A phenylalanine on a strand of the target, a SpoIIAA-like protein from Cytophagales, offered an aromatic surface on which two helices of a 66-residue minibinder converged. All structures and binding effects described here were predicted by computation, and none was measured.

Target sequence: MYQNFATTAFLHVLYRPYSNELVGRWLCSVTEEQLREGYETMRQAALHHRCGCWQIDSRRRPDRRHNGPEWVVTQFLPQVQQELACPLRVAFLVLPDHYQEAEAANPSQASGFDAATPFQFVRFTDEGAAHAWLSQYCRYDQ

Starting binder: SLREFLLRVAAKYIHEMIKRGDYDVDKVVEAVYEEYKKDPEKAGLNEKEAKELIREVKREYFDLLV

Co-folded model of the target and the binder:
Amino acid sequence: MYQNFATTAFLHVLYRPYSNELVGRWLCSVTEEQLREGYETMRQAALHHRCGCWQIDSRRRPDRRHNGPEWVVTQFLPQVQQELACPLRVAFLVLPDHYQEAEAANPSQASGFDAATPFQFVRFTDEGAAHAWLSQYCRYDQ
Amino acid sequence: SLREFLLRVAAKYIHEMIKRGDYDVDKVVEAVYEEYKKDPEKAGLNEKEAKELIREVKREYFDLLV
Repeated sequence: MYQNFATTAFLHVLYRPYSNELVGRWLCSVTEEQLREGYETMRQAALHHRCGCWQIDSRRRPDRRHNGPEWVVTQFLPQVQQELACPLRVAFLVLPDHYQEAEAANPSQASGFDAATPFQFVRFTDEGAAHAWLSQYCRYDQ
Repeated sequence: SLREFLLRVAAKYIHEMIKRGDYDVDKVVEAVYEEYKKDPEKAGLNEKEAKELIREVKREYFDLLV
């Protein structure tokens, strides 16, 4: 079940109220300006819903090498975490490639992670695994 | 391959440094270079060449992630 927050030509931003998850679904290749605009929209949605659990689906962005700047995970997302004042967990859903196994094999689901880690991200090729990982850390808060 | 090896090592250090909140591109390059030096069978690059490749691989990691 989803609530639509924003729909543009290049990005859907959705919210799952029962799991308190934000979903950013990229629809095509984007310019750097569209990438920044899309992430800003996700920030606005996250602040609106007070949501620290994000799934970012990049499976439909076929040429990410030109549109995936380092600043997203090193500057933008850590700043959003501070603005939320809660832990931020981001699951990047990507197409399979040769380099993914080391990160996908991380057994974070079994670990007793506490709130001491303010920002964390993991890469997945399976949407169910991404959801399970987010649910482990981003429980619904009554 | 050497590129695949460097990418896996870089991904490990990048992920851990971001998680700790101490990400620094120069620290990533130095850490990956130290791992590169431990495998003499793959040593065919001098320090400058190896660090240039590690920086290229670092960019690829982020480009494939986001």

That target residue, Phe121, met the binder's His15, Ile18 and Leu65. Binder Phe62 lay against target Glu70, Val73 and Thr74, and binder Lys58 formed a salt bridge with Glu70. The starting binder served as the working design until a variant outranked it.

Trial 1 made the swap D63H in the binder's third helix, and the ranking was essentially unchanged. The aspartate had rested against target Arg65, whereas histidine leaned on Arg64 and hydrogen-bonded to the backbone of His66. One set of loop contacts apparently substituted for another, and Asp63 stayed.

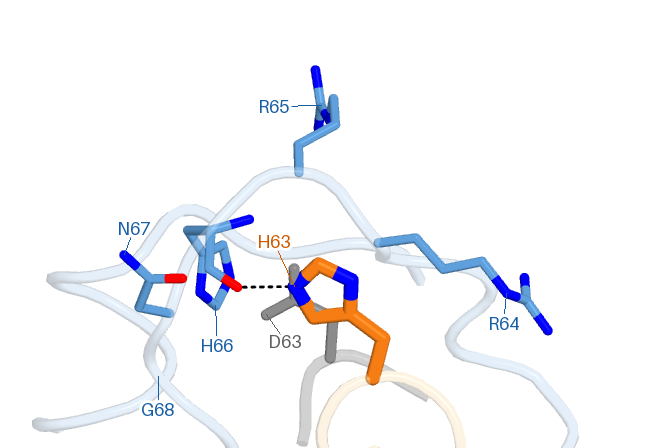
D63H beside target Arg64, Arg65 and His66, with the old side chain gray, the new one orange and target residues blue. Here and below, any dashes link polar atoms that lie close in one sampled model; some don't hold up in repeat predictions, and the text doesn't count them.

Trial 2 combined L7F, Y61H and L65Y and ranked far worse. Binder Leu7 had touched target Tyr99, Tyr61 had hydrogen-bonded to target Glu103, and Leu65 had nestled among target Val73, Phe92, Phe121 and Arg123. Aromatic rings may have crowded the leucine sites, but the variant could not be placed reliably.

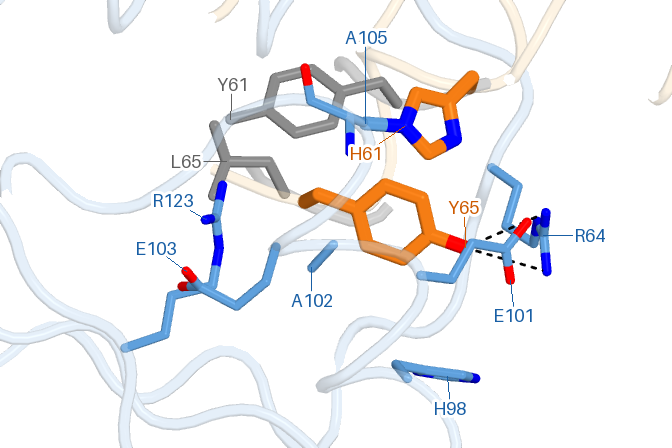
L65Y and Y61H with target His98, Glu103 and Arg123.

In trial 3, Y23I, in the loop after the binder's first helix, was superior by the score. Tyrosine had hydrogen-bonded to target Glu70 and touched Thr74, while isoleucine lay against Thr74 and Pro78. The binder shifted, bringing its Leu7, Ala11 and Val25 onto target Ala105, Asn106 and Thr74, respectively, although its His15 and Leu65 lost contacts. The gain may have come from this repositioning, and the variant became the working design.

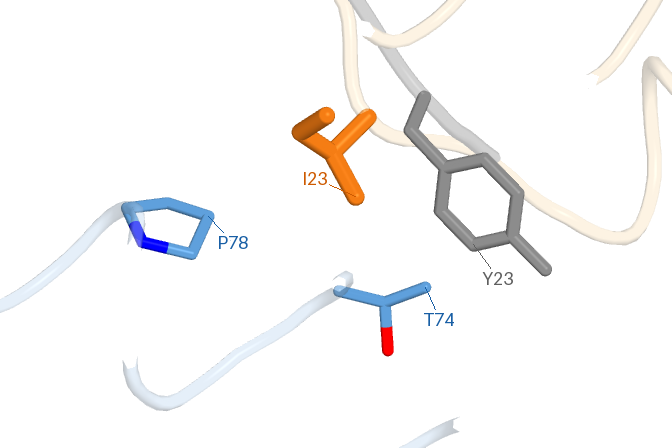
Y23I near target Thr74 and Pro78, with the old binder superimposed on the new pose.

Trial 4, with L7M, I18M and L65E, was strongly disfavored by the calculation. Binder Leu7 had touched target Ala105, Ile18 had sat among target Val73, Phe113, Phe119 and Phe121, and Leu65 had also met Phe121. A carboxylate would plausibly be costly beside that ring, though no dependable structure emerged and the methionines could have contributed.

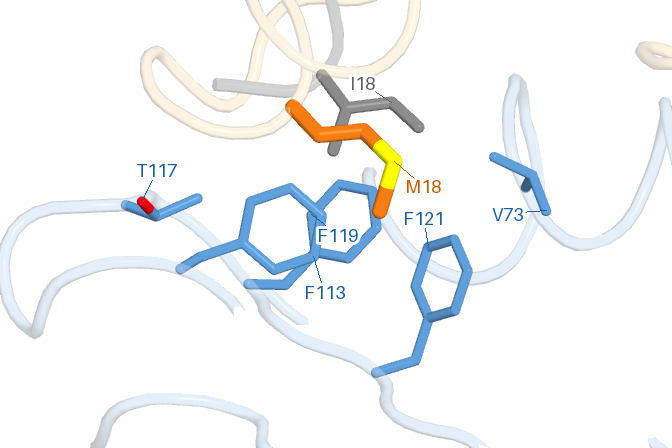
I18M overlaid on the earlier pose, among target Val73, Phe113, Phe119 and Phe121.

Trial 5 introduced H15N, I23Y and N46S, which together ranked better. Binder His15 had hydrogen-bonded to target Asn106 and touched Gln109, while asparagine only grazed Asn106. The restored Tyr23 kept isoleucine's contacts with target Thr74 and Pro78, so isoleucine itself was evidently dispensable. Binder position 46 had no lasting target contact before or after. These contacts did not explain the gain, and all three swaps were carried forward.

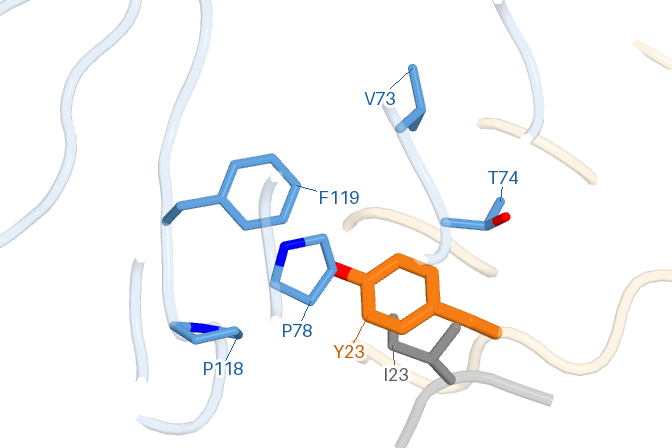
I23Y with target Thr74, Pro78 and Phe119.

The swap in trial 6, K19L in the first helix, was far inferior by the score. A backbone hydrogen bond from binder Lys19 to target Thr117 gave way to a glancing contact, and binder Tyr61 left target Ala102. Leucine has the same backbone groups as lysine, so the effect was probably indirect, perhaps through the seating of the helix.

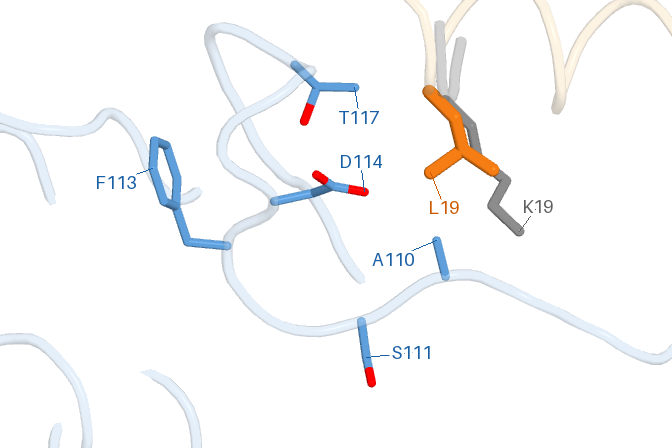
K19L with target Phe113, Asp114 and Thr117.

Trial 7 brought together R8N, V25E and R59Q and was computed to be highly unfavorable. Binder position 8 lost its hydrogen bond to the backbone of target Ala104, while position 59 traded contact with target His66 for a hydrogen bond to Asn67. In the binder's second helix, Val25 had rested on target Glu70, and glutamate now put two negative charges close together. Repulsion was a plausible cause, although it could not be separated from the other swaps or an accompanying shift of the binder.

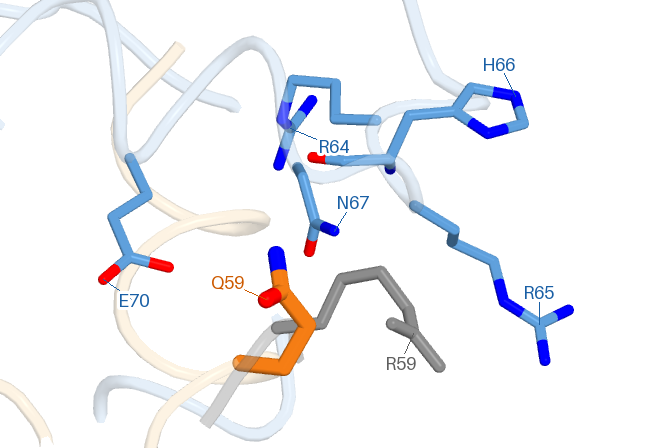
R59Q with target His66, Asn67 and Glu70.

I18Y, L64F and L65I, in trial 8, ranked much worse. Binder Ile18 had fitted against target Val73, Phe113 and Phe121, Leu64 against target His98, Glu101 and Ala102, and Leu65 against target Arg123. The variant's placement was uncertain. Its new side chains were still largely hydrophobic, which suggested that size and branching mattered too.

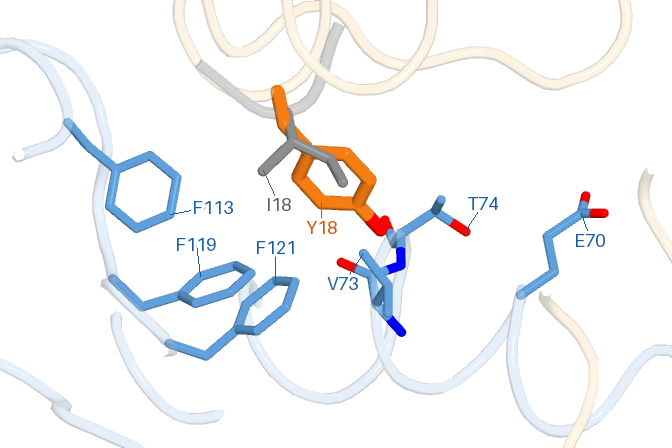
I18Y overlaid on the earlier pose, near target Val73, Phe113 and Phe121.

Trial 9 tested D63S, and the calculation favored it. Serine touched target Arg64 just as aspartate had, but other binder residues gained contacts: Arg59 with target Asn67, Leu65 with target Phe121, and Val66 with target Val72. Histidine had also removed the negative charge, without benefit in the starting binder, so serine's small size may have helped the helix end settle. Ser63 joined the working design.

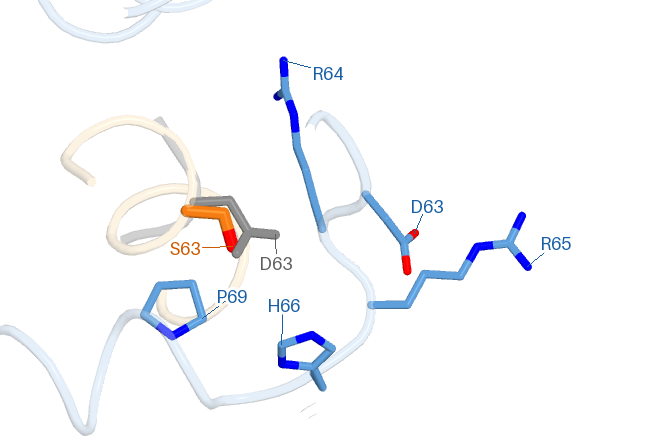
D63S with target Arg64, Arg65 and Pro69.

In trial 10, R8E was neutral by the score. Both side chains lay against target Ala105, although binder Leu65 lost touch with target Phe121. The contact from the first helix probably relied on the aliphatic stem that arginine and glutamate share. The working design kept Arg8.

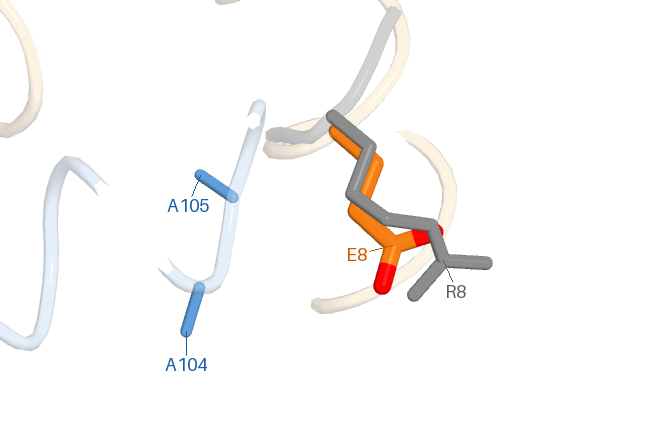
R8E beside target Ala104 and Ala105.

Trial 11 applied K12L, Y61A and L65W and ranked worse. Binder position 12 lost a faint contact with target Asn106. Alanine at 61 gave up tyrosine's packing against target Ala102 and Ala105 and its hydrogen bond to Gln109. Tryptophan at 65 kept target Phe121 and Arg123 and added Ser108. Losing the tyrosine's contacts was one possible cost, and accommodating the bulky indole another.

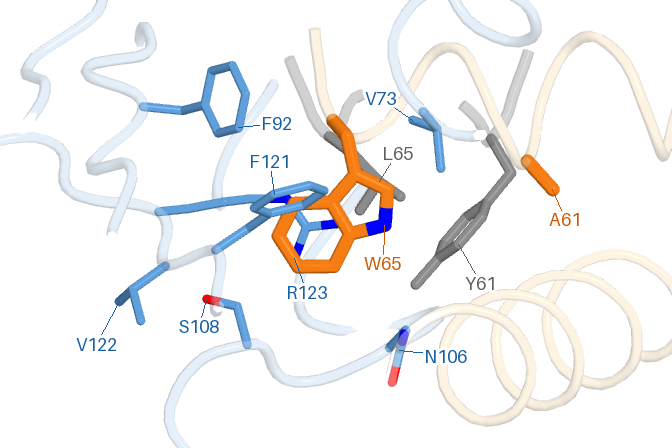
L65W and Y61A with target Ser108, Phe121 and Arg123.

For trial 12, the swaps were R59M, Y61R and L65E, a set the calculation heavily disfavored. Binder Arg59 had lain along target His66 and Asn67, Tyr61 over target Ala102 and Ala105, and Leu65 against target Phe121 and Arg123. No trustworthy arrangement was found for the variant. As in trial 4, glutamate at 65 was a suspect, but it was never tested alone.

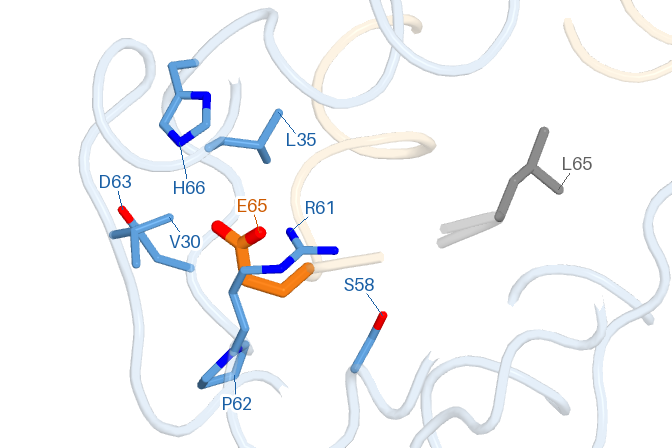
L65E overlaid on the earlier pose, with target Ser58, Arg61 and His66.

Trial 13, R59E alone, was inferior by the score. Arginine's packing against target His66 and Asn67 dwindled to marginal contacts with those residues and Glu70, and binder Leu7 left target Ala105. The shorter, acidic side chain presumably covered the loop less well and was ill suited to a neighboring carboxylate.

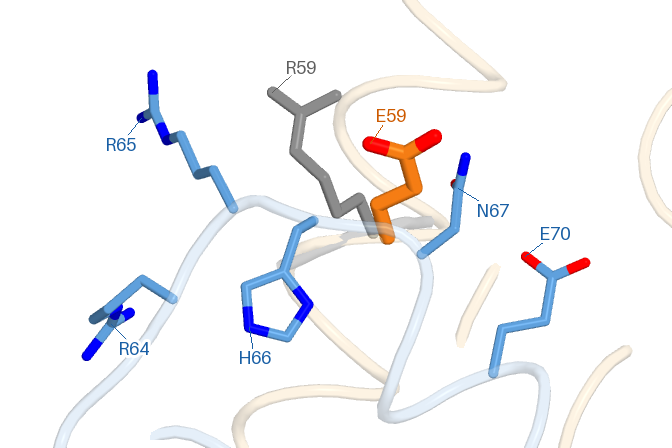
R59E with target His66, Asn67 and Glu70.

Trial 14 altered the third helix with F62S, L64V and L65Y and ranked far worse. Binder Phe62 had spanned target Pro69, Glu70, Val73 and Thr74, a surface too broad for serine. Valine shortened the side chain facing target His98, and tyrosine enlarged the one facing target Phe121. Without a reliable model of the complex, any of these could have been responsible.

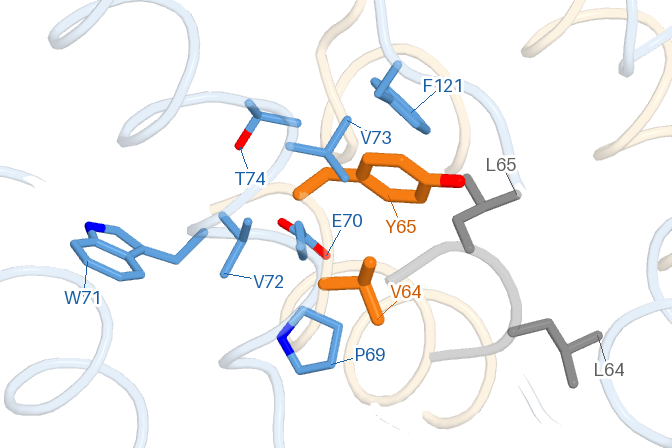
L64V and L65Y overlaid on the earlier pose, with target Glu70, Val73 and Phe121.

In trial 15, L64D was computed to be very unfavorable. Leucine had fitted against target His98, Glu101 and Ala102, whereas aspartate merely brushed Arg64, Val94, His98 and Arg123. Binder Ile18 also lost target Val73, and new hydrogen bonds from binder Tyr23 and Ser63 did not compensate. The likely cost was replacing nonpolar packing with a short, charged group near target Glu101.

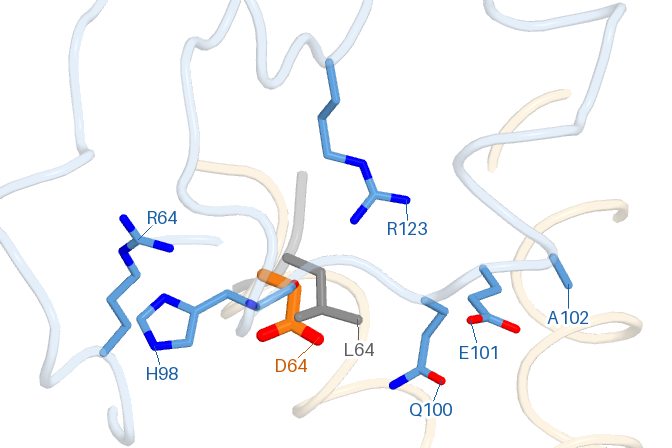
L64D with target His98, Glu101 and Ala102.

Trial 16 made the single swap L65W, which was far inferior by the score. Tryptophan retained target Phe121 and Arg123 and reached Val122, but its neighbors rearranged. Binder Val66 lost its backbone hydrogen bond to target Ser58 while finding other partners, Arg59 left target Asn67, and Tyr61 left target Ala102. The larger ring seemed to win contact at the expense of the surrounding fit.

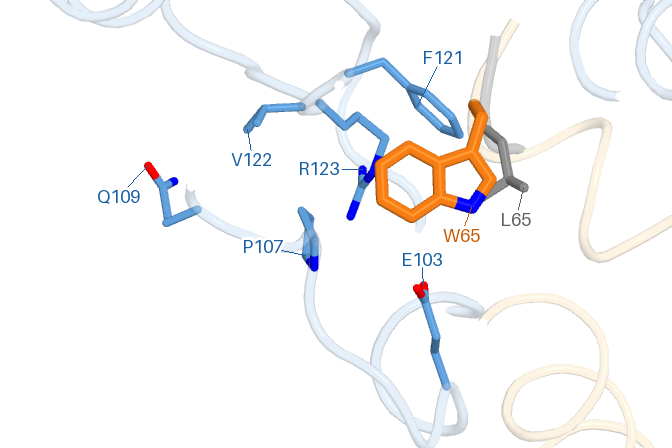
L65W with target Phe121, Val122 and Arg123.

The best design overall came from trial 9 and ranked far better than the start, with a confidently predicted interface. It carried H15N, N46S and D63S, position 23 having returned to tyrosine.

Final binder: SLREFLLRVAAKYINEMIKRGDYDVDKVVEAVYEEYKKDPEKAGLSEKEAKELIREVKREYFSLLV

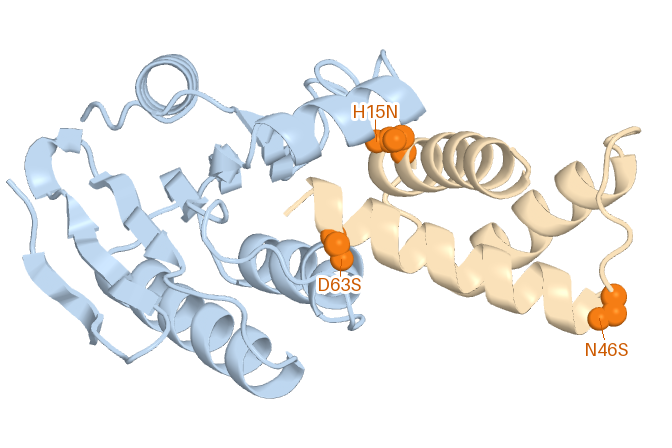
The whole final complex, with the target pale blue, the binder pale orange and side chains that differ from the start as orange spheres.

The predictions favored a binder with closely fitted hydrophobic side chains: Ile18 against target Val73, Phe113 and Phe121, Phe62 across the helix bearing target Glu70, Leu64 beside target His98, and Leu65 on target Phe121. Single swaps supported the two leucines, while the case for Ile18, Phe62 and the hydrogen-bonding Tyr61 rested on contacts and combined swaps. Around this core, the calculation preferred lysine at binder position 19, arginine at 59 and a small serine at 63, and it accepted either charge at 8. Salt bridges from binder Lys58 and Glu60 to target Glu70 and Arg64, and backbone hydrogen bonds from binder Val66 to target Ser58 and Arg61, added to the modelled interface, though those binder positions were never varied. The predictions argued against aspartate at binder position 64 and extra bulk at 65 and, less certainly, against negative charge at 65 or near target Glu70.